Mutations in a minibinder against a TerB family protein

The starting design was a 72-residue minibinder with four helices, modelled against a TerB family tellurite resistance protein from Campylobacteraceae.

Target sequence: MGIRVKFLSFFRELFLYHSSSLEFRAKIYAAILLPKGQISDKDYKILKELADEIYPKQPLRADLLVSITKEYVFRVNTYKEYTLDRLLKDIDYDLKHNKKFIQKINFQRLRCLINADSKGYALVQQRVYEFLLKEVEIYS

Starting design: MTFQEQMLGFAKDNLSEDEFKKFLRRLEDVNKATSEKAEEKAAKAARKVFRKAMKKGKENGTLDAFLEPIRD

A model of the two together, with the target as the first chain:
Amino acid sequence: MGIRVKFLSFFRELFLYHSSSLEFRAKIYAAILLPKGQISDKDYKILKELADEIYPKQPLRADLLVSITKEYVFRVNTYKEYTLDRLLKDIDYDLKHNKKFIQKINFQRLRCLINADSKGYALVQQRVYEFLLKEVEIYS
Amino acid sequence: MTFQEQMLGFAKDNLSEDEFKKFLRRLEDVNKATSEKAEEKAAKAARKVFRKAMKKGKENGTLDAFLEPIRD
Repeated sequence: MGIRVKFLSFFRELFLYHSSSLEFRAKIYAAILLPKGQISDKDYKILKELADEIYPKQPLRADLLVSITKEYVFRVNTYKEYTLDRLLKDIDYDLKHNKKFIQKINFQRLRCLINADSKGYALVQQRVYEFLLKEVEIYS
Repeated sequence: MTFQEQMLGFAKDNLSEDEFKKFLRRLEDVNKATSEKAEEKAAKAARKVFRKAMKKGKENGTLDAFLEPIRD
């Protein structure tokens, strides 16, 4: 099967209320990964481990989390109108309007994705991480 | 097994052969899109076909089984 299903375009309008916390988590992971310049297979292996920790005994849900994270990365890298800044604004909107999403951010485990070999890229990853810490402080 | 494999299996089981072939073509159109607007237009067409699978799956109980792994 050579078809790659694009779940954000396809699923959101069909199943919007079923997985809102999963979509939020995907935005967080994409925001941390995007500053790397190049996101490797190793990064997605780490993400899969994090997803399996979040969704123990739920391998399809963990798979979907990784897939939607990849879709957000694709959209920011491909579509002019969907930038990293827009993704961060969408995260801010989510936190403002659903404060229990604060609990869906595991900052300790999120650090596992701040691993860029280039110091410049790693610094931008750290700046996104610090933005998220400030967001949690604002909405707590 | 991936969630994509589960979804495609659900669609295959709940669409006619011709409808399933149409669904796959619509998914290909989504993949070929080069803008967010084009992607959304193609996705709308794919969703229209998939809603037929959902209607049948609701009647025969397979929709709930398909959705259960991703429900909050």

All structures and binding outcomes here are predictions, with no measured affinities behind them.

Binder Phe3, Met7, Phe23, Phe50 and Phe66 gathered around a hydrophobic target helix carrying Phe7, Phe10, Phe11, Leu14 and Phe15. Binder Gln4 and Asn31 hydrogen-bonded to the backbone of the target's N-terminal loop. Binder Glu36, Glu39 and Arg47 formed salt bridges from helix 3, and the binder's tail lay against target His18, Ser19 and Arg61. Each variant was compared with the parent sequence, the best design up to that point.

1. Met7Lys with Glu68Asp scored below the parent sequence. Binder Met7 had touched target Val5 and Phe10, while Glu68 only grazed target Arg61. The variant could not be placed reliably. A charge among hydrophobic side chains is a plausible cause, although the mutations were not separated.

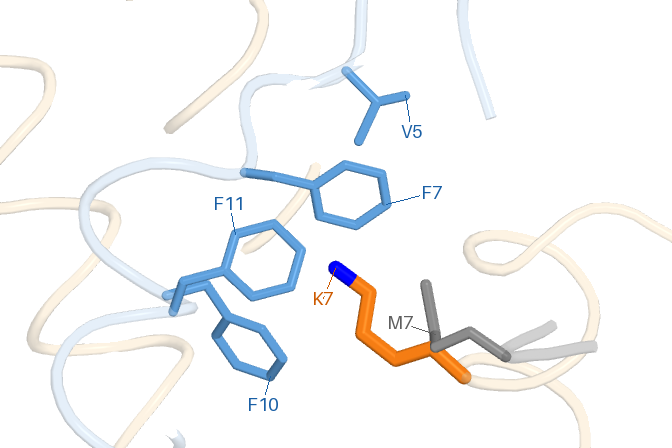
Met7Lys is shown with target Val5, Phe7, Phe10 and Phe11, with the old side chain gray, the new one orange and target residues blue. Here and below, any dashes link polar atoms that lie close in one sampled model; some don't hold up in repeat predictions, and the text doesn't count them.

2. Glu28Trp with Phe66Met left predicted binding essentially unchanged and was not kept. Tryptophan lost the glutamate's contact with target Ile3, and methionine held target Phe15 but not Phe11. Binder Leu27 gained target Phe10, which may have compensated.

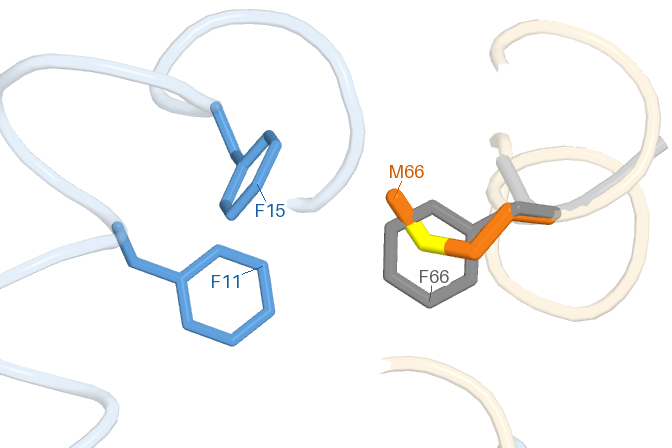
Phe66Met is shown beside target Phe11 and Phe15.

3. Ala43Phe with Phe50Tyr scored far below the parent sequence. Binder Ala43 had sat against target Ser9, and Phe50 among target Phe10, Leu14 and Phe15. No dependable binding arrangement emerged. Crowding at position 43 or burial of a polar hydroxyl at position 50 could have been responsible.

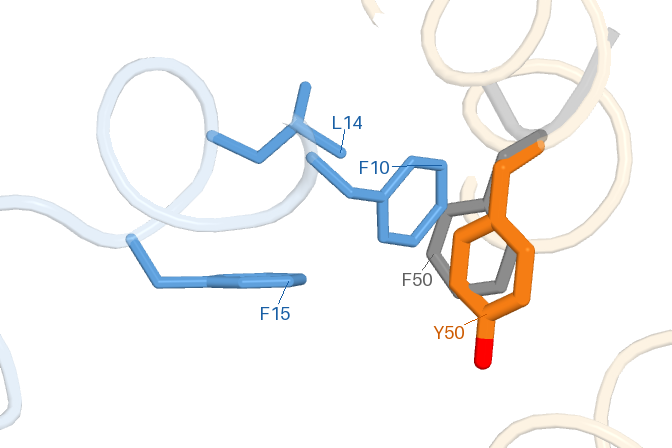
Phe50Tyr, overlaid on the earlier design's pose, is shown with target Phe10, Leu14 and Phe15.

4. Arg51Glu with Arg71Ser scored about level with the parent sequence, which was retained. Binder position 51 lost target Leu14. Ser71 gave up target His18 but kept the hydrogen bond to target Arg61, which used the binder's backbone and so did not require arginine.

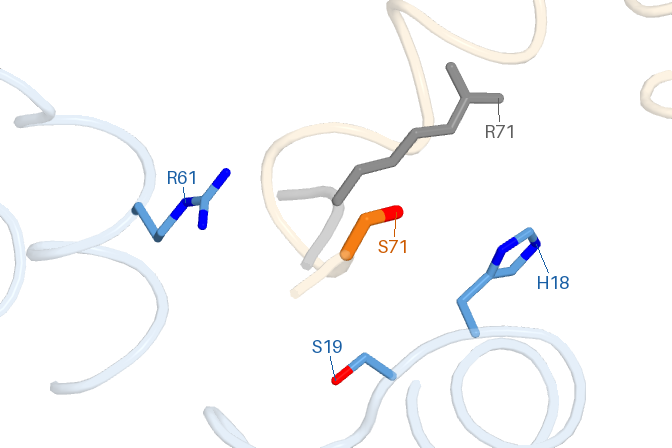
Arg71Ser is shown near target His18, Ser19 and Arg61.

5. With Gln4Met and Leu67Ala, predicted binding was greatly reduced. Binder Gln4 had hydrogen-bonded to the backbone of target Ile3 and Val5, and Leu67 had touched target Phe15. Methionine lacks glutamine's amide and alanine has little reach, so either could have mattered, but the variant's placement was too uncertain to tell.

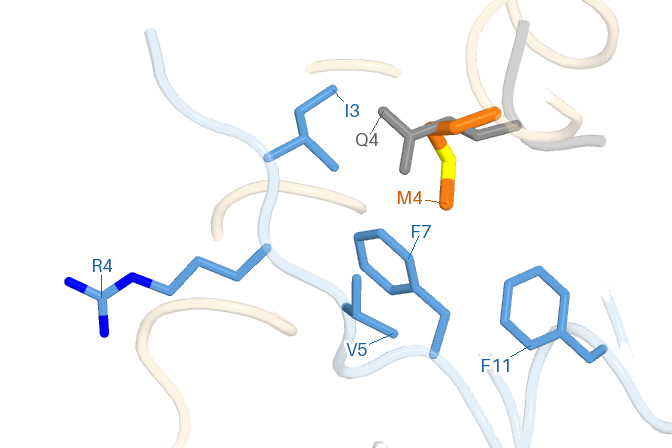
Gln4Met is shown with target Ile3, Arg4, Val5, Phe7 and Phe11.

6. Phe3Trp with Leu67Arg reduced predicted binding. Binder Phe3 had nestled among target Phe7, Phe11 and Leu64, and the variant had no convincing docked position. The larger ring may have fitted poorly, or arginine may have been a poor neighbour for target Phe15.

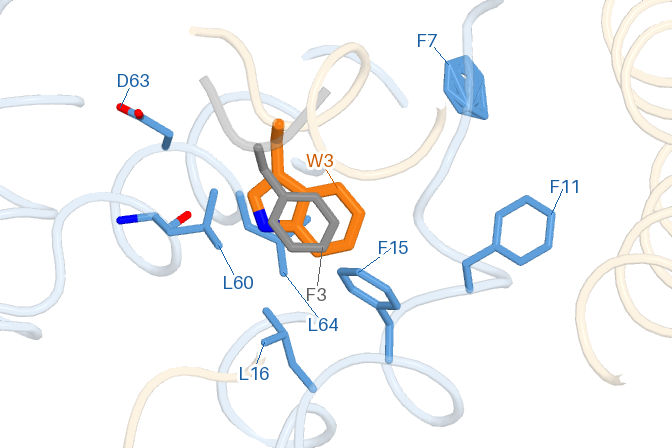
Phe3Trp is shown with target residues including Phe7, Phe11, Asp63 and Leu64.

7. Glu36Asn with Phe50Leu scored below the parent sequence. Neutral Asn36 lost the salt bridge to target Arg75. Leu50 kept target Leu14 but no longer reached Phe10 or Phe15, and binder Met7 and Phe23 also lost target Phe10. Both charge pairing and hydrophobic coverage suffered, so neither mutation could be singled out.

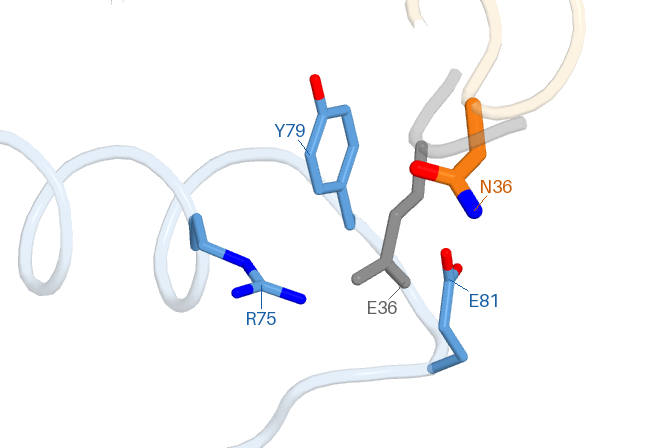
Glu36Asn is shown beside target Arg75, Tyr79 and Glu81.

8. Phe3Met with Arg71Tyr made little difference to predicted binding and was set aside. Met3 retained target Phe7, Leu64 and Asp63 but lost Phe11. Tyr71 exchanged target His18 for Leu14 and Phe15, while binder Arg47 lost its salt bridge to target Glu13. Gains and losses may have cancelled.

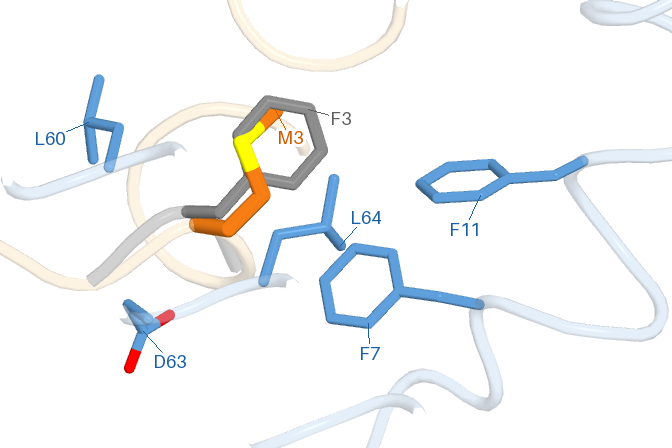
Phe3Met is shown with target Phe7, Phe11, Leu60, Asp63 and Leu64.

9. Gln6Lys with Ile70Leu roughly matched the parent sequence and did not replace it. Lys6 still lay against target Leu60. Leu70 traded target Leu64 for Phe15, one hydrophobic partner for another, while its backbone bonded to target Ser19 and Arg61.

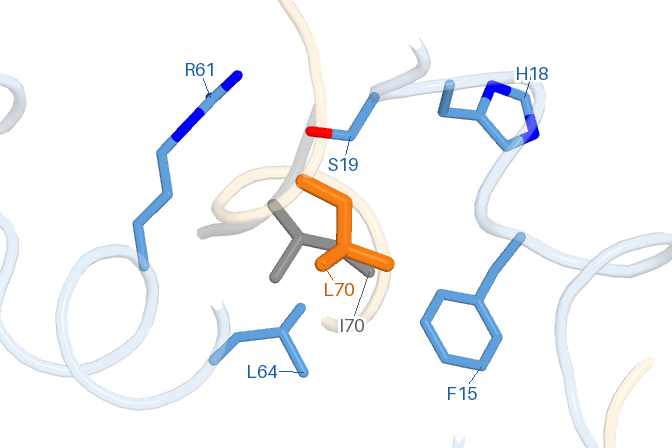
Ile70Leu is shown among target Phe15, His18, Ser19, Arg61 and Leu64.

10. Gln6His with Ala45Lys scored far above the parent sequence, and both were carried forward. His6 touched target Leu60 as glutamine had, and position 45 had no consistent target partner before or after. Binder Met1 gained target Leu60, and Phe50 shifted from target Leu14 to Phe11. The histidine ring may cover the leucine better, or lysine may suit an exposed helix face, but the contacts do not explain so large a gain.

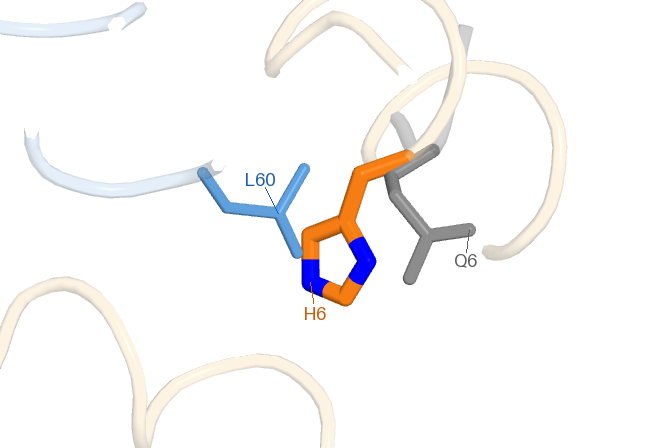
Gln6His is shown next to target Leu60.

11. Met7Leu with Leu27Ala improved predicted binding and became the parent sequence. Binder Met7 had reached target Val5, Phe10 and Phe11, whereas Leu7 met target Phe7 and Phe10. The smaller Ala27 still touched target Ile3. A branched, less flexible leucine may fit these aromatic rings well, though its effect was not isolated.

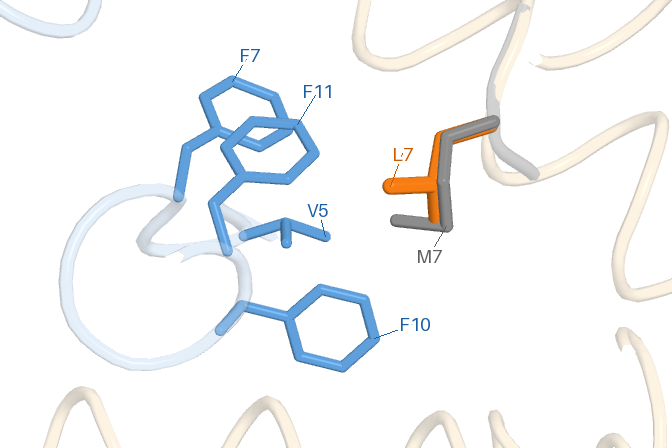
Met7Leu is shown with target Val5, Phe7, Phe10 and Phe11.

12. Leu67Trp with Arg71Asn scored above the parent sequence, and both were kept. Where leucine had touched only target Phe15, Trp67 spanned Leu14, Phe15 and His18. Asn71 kept the backbone bond to target Arg61, added another to Gln58 and hydrogen-bonded to His18. Binder Leu7 also gained target Phe11. Broader coverage by the indole ring and better anchoring of the tail could each have helped.

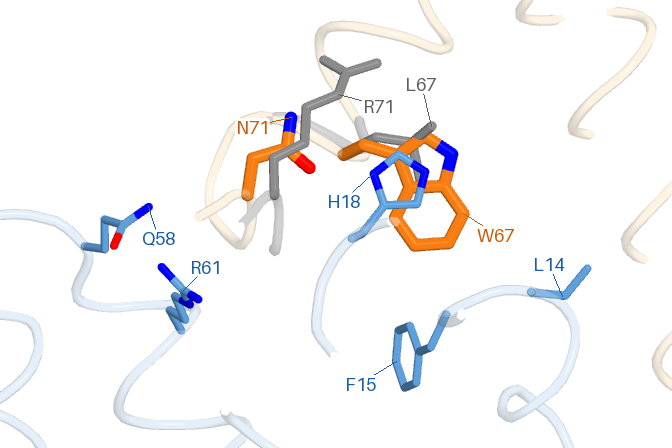
Arg71Asn and Leu67Trp are shown with target Leu14, Phe15, His18, Gln58 and Arg61.

13. With Ala33Gln and Glu68Asp, predicted binding was sharply reduced. Binder position 33 only brushed target Tyr79 in either form. Asp68 lost a marginal contact with target Gln58, and binder Asn71 lost its backbone bond to that residue. These small changes do not account for the size of the drop. Aspartate favors helices less than glutamate does and may have unsettled helix 4.

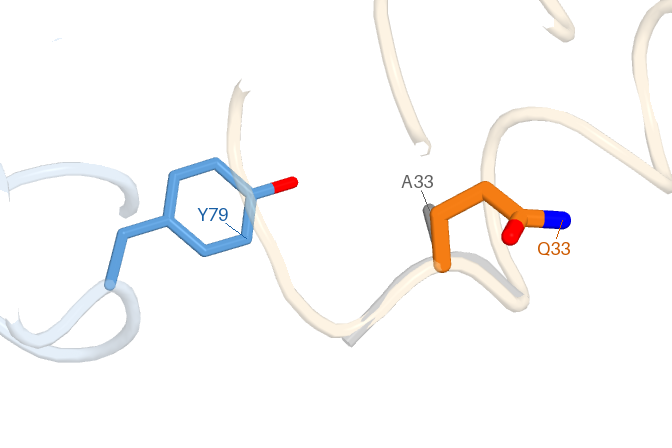
Ala33Gln is shown near target Tyr79.

14. Glu40Leu with Arg51Glu left predicted binding about unchanged, so the parent sequence stood. Binder position 40 stayed at the fringe of target Ser9. Arg51 had by now formed a salt bridge with target Glu13, which glutamate could not keep. As in variant 4, reversing this charge appeared tolerable.

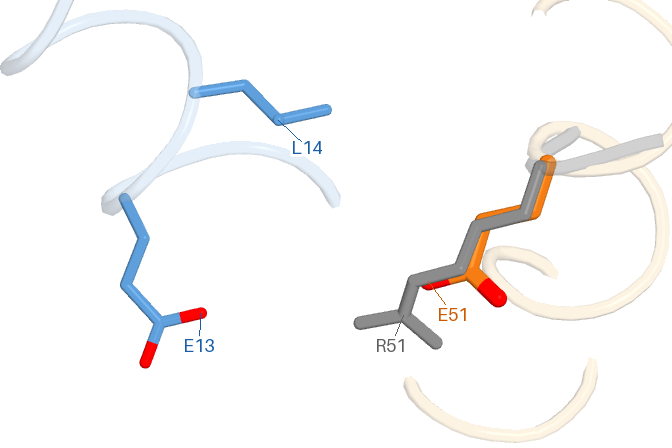
Arg51Glu is shown beside target Glu13 and Leu14.

15. Phe3Ile with Asp72Tyr scored below the parent sequence. Ile3 held target Phe7, Asp63 and Leu64 but lost Phe11 and Phe15. Tyr72 gave up the salt bridge to target Arg61, and the bridge from binder Glu39 to target Lys6 also disappeared. Since methionine had been tolerated at position 3, shorter reach or lost charge pairing seems a likelier cause than the missing ring itself.

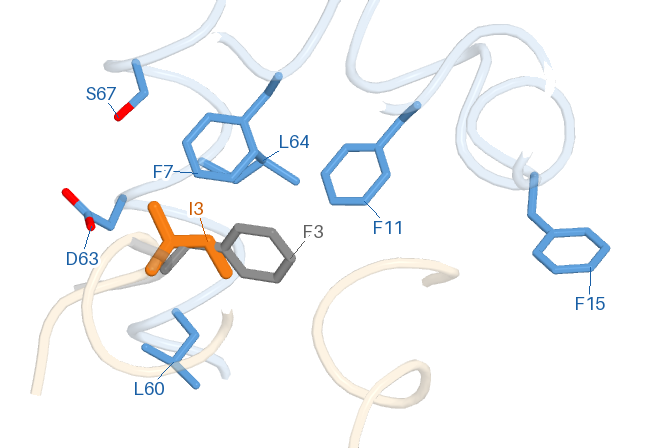
Phe3Ile is shown with target residues including Phe7, Phe11, Phe15, Asp63 and Leu64.

16. Leu7Phe with Glu68Phe reduced predicted binding. The binder's new Phe7 added target Val5 and Phe10 to the leucine's partners, while Phe68 only skimmed target Arg61. Elsewhere, binder Thr2 lost target Asp63, Phe50 lost target Phe11, and Ile70 lost its backbone bond to target Arg61. The added bulk may have won local contact at the expense of the overall fit.

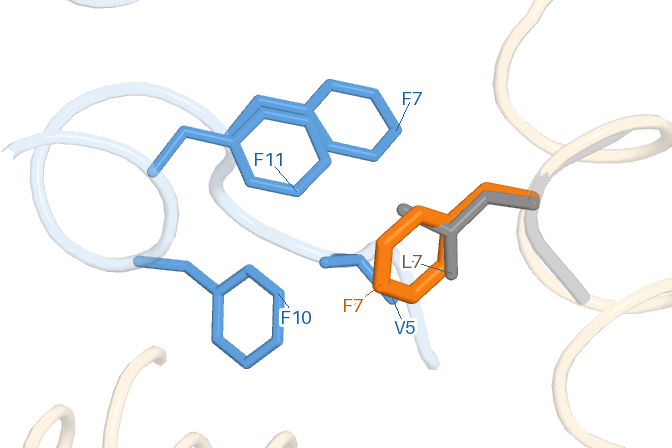
Leu7Phe is shown among target Val5, Phe7, Phe10 and Phe11.

The best design was variant 12, which scored far above the start and had a confidently predicted interface. It carried Gln6His, Met7Leu, Leu27Ala, Ala45Lys, Leu67Trp and Arg71Asn.

Final design: MTFQEHLLGFAKDNLSEDEFKKFLRRAEDVNKATSEKAEEKAAKKARKVFRKAMKKGKENGTLDAFWEPIND

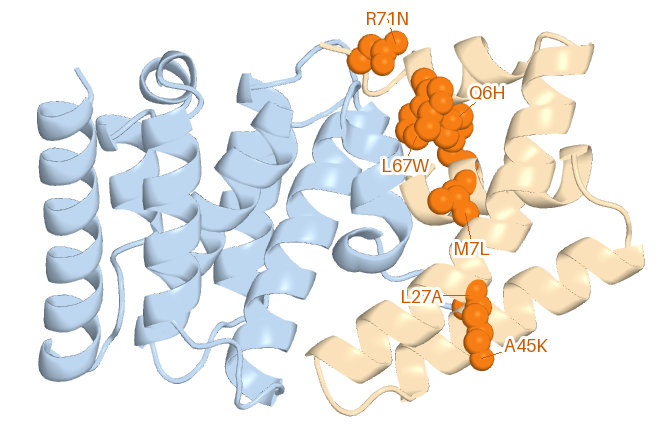
The final complex is shown with the target pale blue, the binder pale orange and side chains that differ from the start as orange spheres.

The predictions favor a binder that wraps the target's hydrophobic helix, from Phe7 to Phe15, in nonpolar side chains of suitable size. On the binder, that meant phenylalanine or methionine at position 3, leucine at 7, phenylalanine at 23 and 50, and tryptophan at 67, with His6 against target Leu60. Around this core they favor polar anchors: binder Gln4 and Asn31 on the target's N-terminal backbone, Glu36 and Glu39 facing target Arg75, Arg86 and Lys6, Arg47 opposite target Glu13, and a tail with Asn71 and Asp72 engaging target His18, Gln58 and Arg61. Binder positions 28, 40, 51 and 66 tolerated the changes tried.

Because mutations came in pairs, the cautions are inferences. The predictions disfavor charge or extra bulk at binder position 7, a large residue at 43, tyrosine or leucine at 50, a small or charged residue at 67, and tryptophan or isoleucine at 3. They also argue against removing the polar anchors at 4, 36 and 72, or replacing Glu68, since every variant that changed it scored below its parent despite its slight contact with the target.